The target is an OmpA family protein from Lysobacter, possibly a single domain of it. Its binding site combines nonpolar side chains, including isoleucines and a valine, with acidic and basic groups on helices and loops.

Target sequence: MSLLIAGTVMAACACASDRVPESGRDGEDRIVFSDPADFIGVTFKAGRPRAGEAPTIEALQSPVDVKALESDLELLKTAPANIALGTAGFTDSAECSGDACRELSLRRAKFLANWLFSHGIPRSRLSGPKGFGAEQAIGDNTTEEGRARNRRAYISYE

The starting design is a helical minibinder of 88 residues: MSLEEEVKEILGKMTKDQMIKRIDKKLDKMDREKSLHQYNFLNNILSALRRVNSFEKIVKFVVRKLKKMSEKNREIKLELLEEIADEQ

Folding the sequences together gives this model.
């Protein structure tokens, strides 16, 4: 039967010892840029982090994002080495435009990667960060609540 | 009933547009600080809904996530989905 690791500690990785990495292309292409099944990701205050700003947890939307970082760190430590992972960043559609969105989203992806590296994750564990600007919105950009959901970065399956 | 059949029955009560709108509305009202993992679960489903056009693939996506959970957490998430599907 399916193997579940107890609690919310996330059985996490698709490639645990009794799970087989899926190699199919059956529409998983469209999900490849979505959040990983087990990782939470973090959300950001509008326009943060700024170019040249020291990227601290003050750029995050709320204190709960620190809990999300800690959860993702724990999960990543158990992820099988053969799963290719990176970081992806995103913006809402109001905080920026054009190339500025791509740059801000990349800063968010870099923030997450660097935070993980500074907490014990080897640099070789993650592929280079990617910024997607305002693409792939998951919240309604016409409301602040939806924009807050779009201002995000997460660990992505490569 | 298998987990896949149960998920299909719940989600099948809604069109794709209904799922997106109801999950979006639920997320706007949830206290993320109190319900972080439930919030993340719905957020992941919403993300998949915006990118995938196949009902069967959405069902398989949801089943895969639920199978990674403990039985208790799976029941909580199924109840959450039923609440959304029964929204009036």
């Amino acid at each position: 039967m399916s193997l579940l690791i107890a609690g919310t500690v996330m059985a996490a990785c698709a490639c645990a010892s009794d799970r087989v990495p899926e190699s199919g292309r059956d529409g998983e292409d469209r999900i490849v840029f979505s959040d990983p099944a087990d990782f939470i990701g973090v959300t950001f205050k509008a326009g943060r982090p700024r170019a040249g700003e020291a990227p601290t947890i003050e750029a995050l939307q709320s204190p709960v994002d620190v809990k999300a970082l800690e959860s993702d760190l724990e999960l990543l430590k158990t992820a099988p080495a053969n799963i290719a992972l990176g970081t992806a960043g995103f913006t809402d559609s109001a905080e920026c435009s054009g190339d500025a969105c791509r740059e801000l989203s990349l800063r968010r992806a870099k923030f997450l990667a660097n935070w993980l590296f500074s907490h014990g994750i080897p640099r070789s564990r993650l592929s280079g960060p990617k910024g997607f600007g305002a693409e792939q919105a998951i919240g309604d950009n016409t409301t602040e609540e939806g924009r807050a959901r779009n201002r995000r970065a997460y660990i992505s399956y490569e | 009933m298998s987990l896949e059949e149960e998920v299909k029955e719940i989600l099948g009560k809604m069109t794709k547009d209904q799922m997106i709108k109801r999950i979006d509305k639920k997320l706007d009202k949830m206290d993320r600080e109190k319900s972080l993992h439930q919030y993340n679960f719905l957020n992941n489903i919403l993300s998949a809904l915006r990118r995938v056009n196949s009902f069967e693939k959405i069902v398989k996506f949801v089943v895969r996530k639920l199978k990674k959970m403990s039985e208790k957490n799976r029941e909580i998430k199924l109840e959450l989905l039923e609440e959304i599907a029964d929204e009036q």

All structures and outcomes here are computed rather than measured, with each effect judged by comparing predicted interfaces.

At the start, binder L36 in helix 3 lies against target I40, V64 and A68. Binder D24 and D28 form salt bridges with target R149, while binder R32 and K68 pair with target D65 and D38, respectively. Each mutant makes swaps in the template, meaning the best binder so far, and is compared with it.

R51S+S70M has essentially no effect on predicted binding. In helix 3, serine gives up the arginine's hydrogen bond to target Q136 but also removes a positive charge near target R152. The loop methionine meets target V20, and the binder shifts. Gains and losses may cancel, and the template stays.

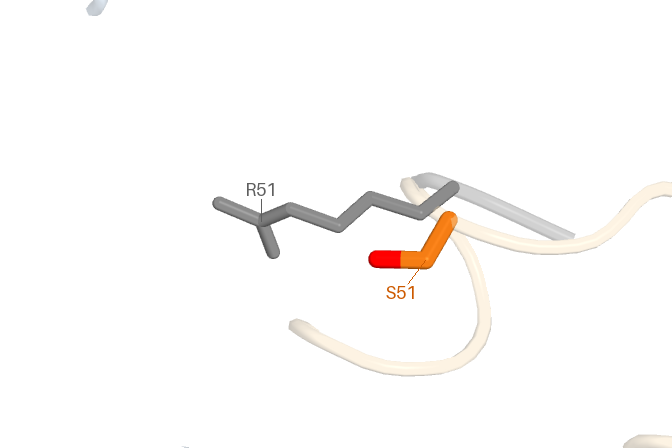
R51S is shown with the old side chain gray and the new one orange; target residues, blue in the close-ups, are too distant to appear here. Dashes in these pictures mark polar contacts in a single prediction; the text goes by what most predictions agree on, which may be fewer bonds.

For N44R+L46Y, the prediction is much weaker binding. The original helix 3 residues only graze the target, N44 around target A37 and L46 at target I138 and R149. The mutant cannot be placed reliably. Larger side chains may crowd this face, though neither swap is tested alone.

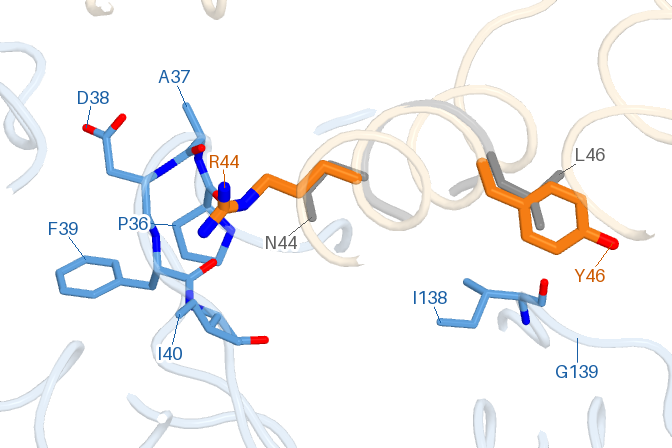
N44R+L46Y is overlaid on the template's pose, beside target P36 to I40, I138 and G139.

The predicted effect of R32Y+R51Y is detrimental. In the template, loop residue R32 rests on target V64 and pairs with target D65, while the mutant's position is uncertain. Since R51 was replaced earlier without net cost, losing the charge at 32 is the likelier cause, but this remains an inference.

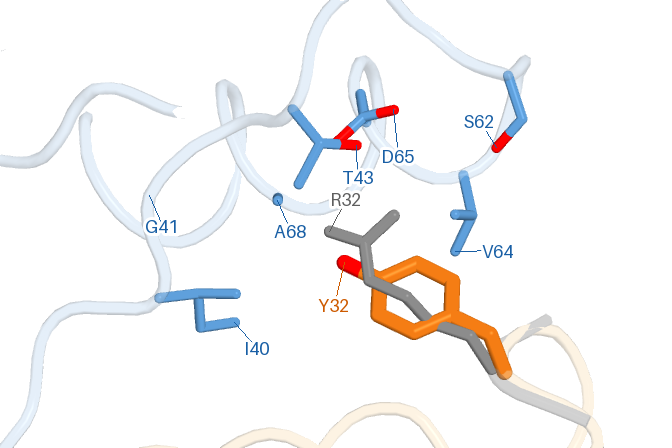
R32Y is overlaid on the template's pose, near target S62, V64, D65 and A68.

Under H37F, predicted binding is better. The helix 3 histidine hardly reaches target I40 and S71, whereas phenylalanine settles against target R25, I40 and K67. Its larger, nonpolar ring plausibly suits isoleucine and the hydrocarbon stems of arginine and lysine. The binder shifts, giving up packing at target I138 and R149, while its S70 and N73 gain hydrogen bonds to target D29. This mutant becomes the template.

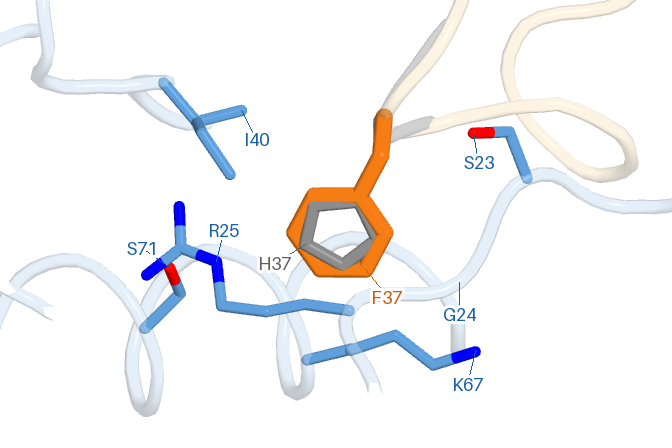
H37F is shown in the new pose, with target R25, I40, K67 and S71.

Q38N leaves predicted binding about the same. The helix 3 glutamine has no lasting partner, while asparagine hydrogen-bonds with target R25 and D26. Binder K77 also bonds to the backbone of target G27. New hydrogen bonds may merely repay the cost of displacing water, and the swap is not kept.

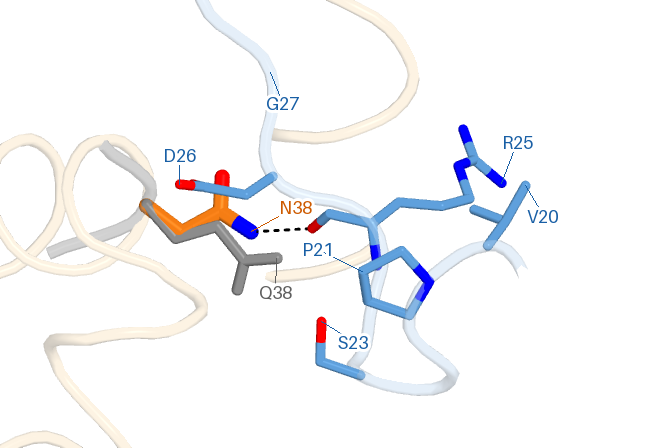
Q38N is shown beside target R25, D26 and G27.

For D28S+K68A, modelled binding is weakened. D28 in helix 2 loses its salt bridge to target R149. K68 in helix 4 loses its bridge to target D38 and hydrogen bonds to target R30, V32 and S34. The short, neutral replacements scarcely reach the surface, and the pose moves. Either lost charge pair could contribute.

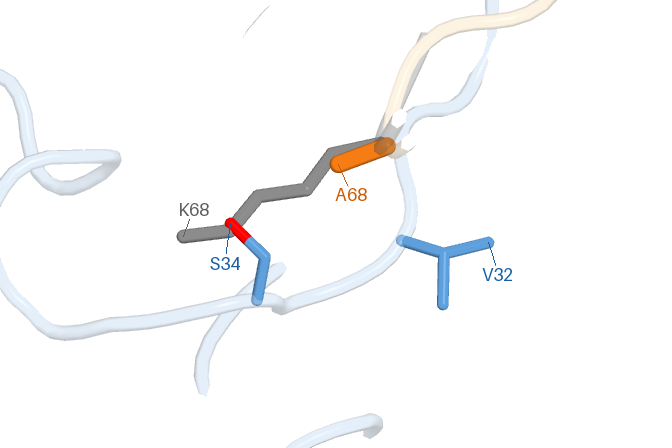
K68A is shown in the new pose, beside target V32 and S34.

The predicted effect of D24E+K77R is strongly favorable. In helix 2, E24 trades the aspartate's salt bridge with target R149 for glancing contact there and along target I138 to D140. In helix 5, R77 just brushes target G27, where lysine had no stable contact. These direct contacts do not explain the gain. It may arise elsewhere, since binder Y39 now lies against target R149 and binder L46 against target I138. Neither swap can be credited alone, and both enter the template.

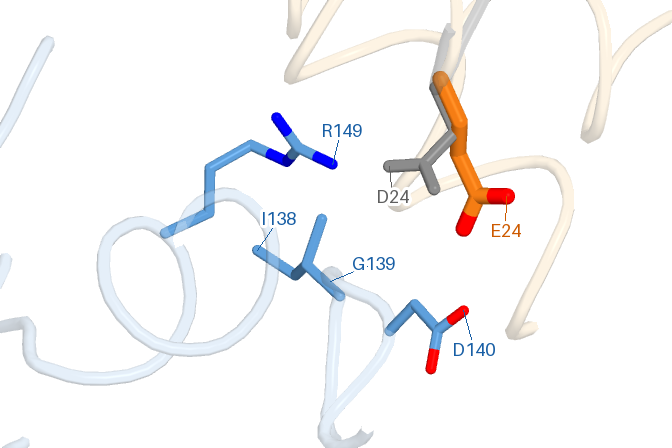
D24E is shown in the new pose, with target I138, G139, D140 and R149.

Under E33P+I76V, predicted binding is far worse. Loop residue 33 exchanges a hydrogen bond to target S62 for contact with target V64. Residue 76 in helix 5 goes from skimming target G24 and R25 to resting on target V20. Meanwhile, binder L46 and S47 lose their packing against target I138. Proline may distort the loop before helix 3, although the valine could also contribute.

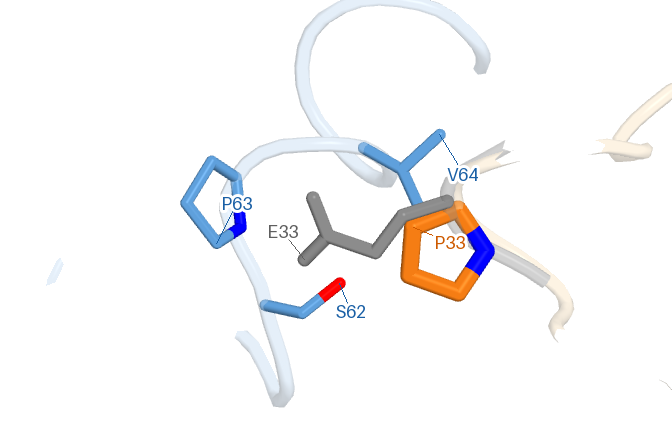
E33P is shown beside target S62, P63 and V64.

R50W+K68S greatly weakens predicted binding. Tryptophan in helix 3 still lies on target I138 but lacks the arginine's hydrogen bond to that backbone. Serine loses the lysine's links to target S34 and D38, and binder L46 loosens from target I138. Bulk seems a poor substitute for these polar contacts, though the two swaps cannot be separated.

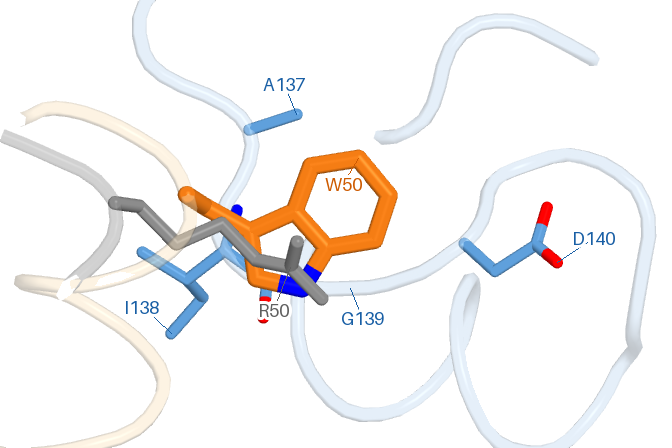
R50W is shown against target A137 to D140.

For S35N+N73S, the computed outcome is weaker binding. Loop residue 35 only grazes target D26 in either form. In helix 5, serine keeps a hydrogen bond to target D29, but loses the asparagine's packing there and its bond to the backbone of target G27. The shorter reach at 73 is a plausible cause, untested alone.

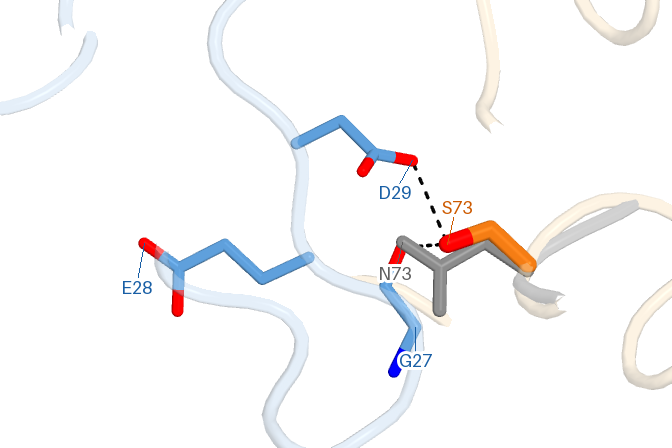
N73S is shown in the new pose, beside target G27, E28 and D29.

The predicted effect of R50N is strongly detrimental. Asparagine keeps neither the arginine's close packing against target I138 nor its hydrogen bond to that backbone, and binder L46 loses its hold there too. This single swap isolates position 50. Together with the tryptophan mutant, it suggests a need for both length and a well-placed hydrogen bond donor.

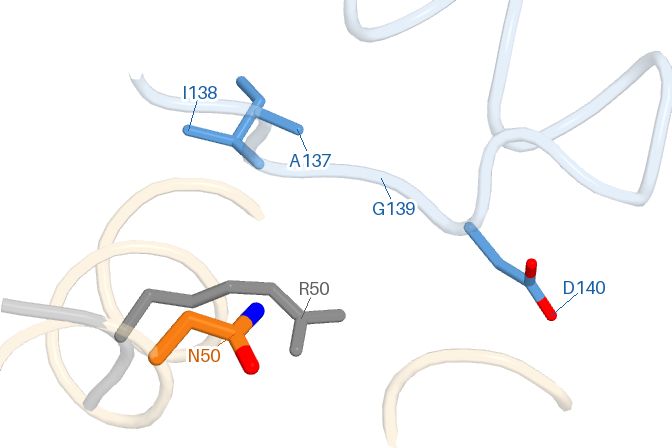
R50N is shown with target A137, I138, G139 and D140.

Under R64M, modelled binding is far worse. The helix 4 arginine forms a salt bridge with target D35, which methionine hardly contacts. Methionine retains much of the length but none of the charge, and no other contact changes, so the charge pair probably accounts for the loss.

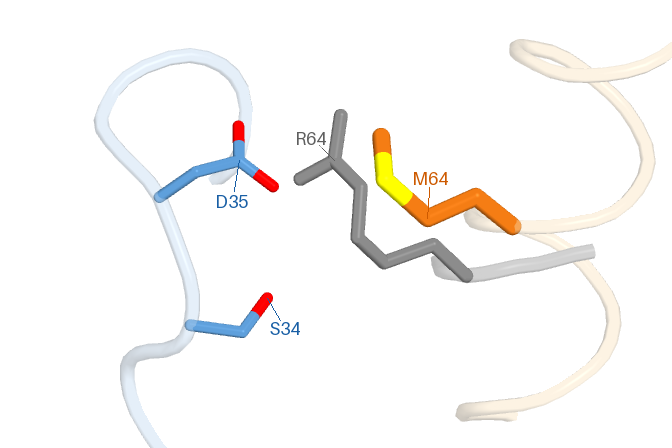
R64M is shown beside target S34 and D35.

R32D sharply weakens predicted binding, leaving no dependable pose. Aspartate would put a negative charge where arginine paired with target D65, and offers less hydrocarbon to cover target V64. Like the earlier tyrosine mutant, this points to a preference for a long, positive side chain in this loop.

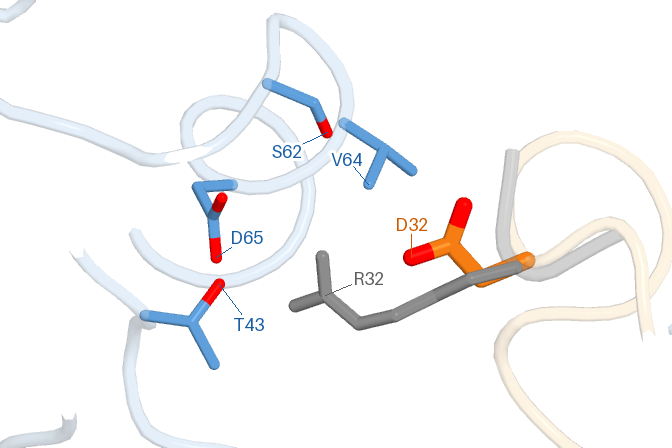
R32D is overlaid on the template's pose, near target T43, S62, V64 and D65.

For F37Y, predicted binding is about unchanged. Both rings sit against target D26, E28, I40 and K67, and tyrosine adds a hydrogen bond to target E28. The shared six-membered ring appears to matter more than the hydroxyl. The template keeps phenylalanine.

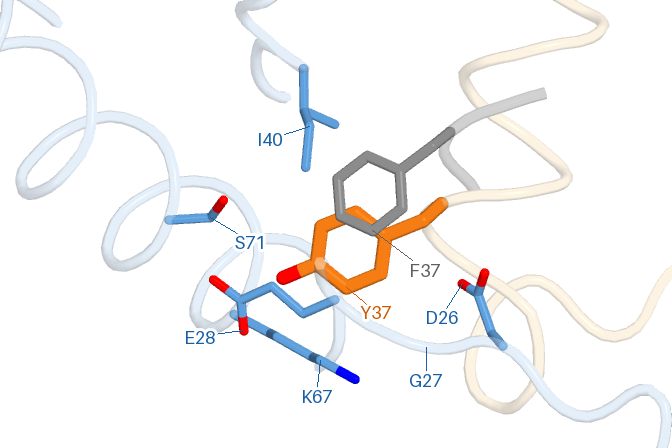
F37Y is shown among target D26, E28, I40 and K67.

The predicted effect of E24K is strongly detrimental. Glutamate's light contacts around target I138 and R149 disappear, and packing is lost between binder D28 and target E145 and between binder L46 and target I138. Lysine may be repelled by target R149, which either acidic residue would complement. Even a residue with little direct contact can matter.

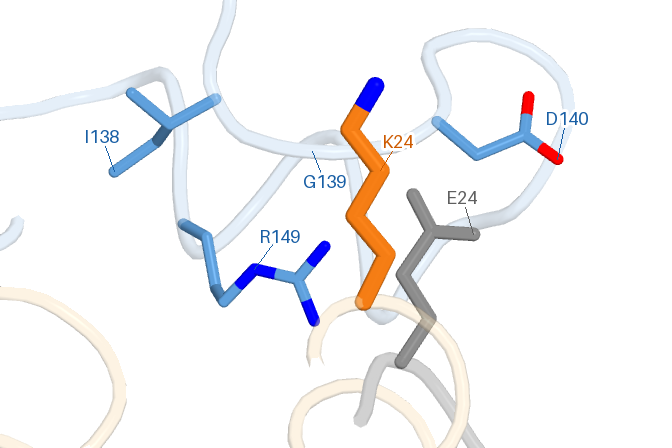
E24K is shown near target I138, G139, D140 and R149.

The best design overall carries D24E+H37F+K77R. It is predicted to bind far better than the start, with a confidently modelled interface.

Final sequence: MSLEEEVKEILGKMTKDQMIKRIEKKLDKMDREKSLFQYNFLNNILSALRRVNSFEKIVKFVVRKLKKMSEKNREIRLELLEEIADEQ

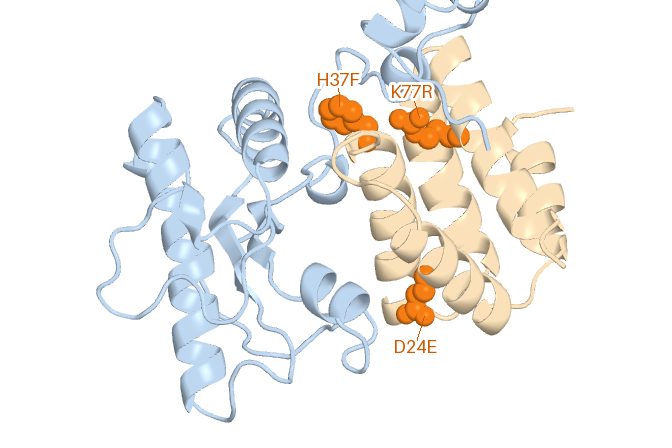
The final complex shows the target in pale blue, the binder in pale orange, and the side chains that differ from the start as orange spheres.

For this target, the predictions favor a nonpolar center on binder helix 3, with L36 and a phenylalanine or tyrosine at 37 covering target I40. Further along, binder Y39 meets target R149, and binder L46 and R50 meet target I138. Single swaps most clearly support arginine at 50, at 32 facing target D65, and at 64 facing target D35.

Paired swaps give more tentative support to binder D28 opposite target R149, binder K68 opposite target D38, and binder N73 beside target D29. Glutamate at 24 is favored together with arginine at 77. The predictions argue against reversing the charge at 24 or 32, shortening 50 or neutralizing 64, and less certainly against bulky replacements at 44 and 46 or proline at 33. They favor preserving the packing and the surrounding charge pairs over simply adding hydrogen bonds.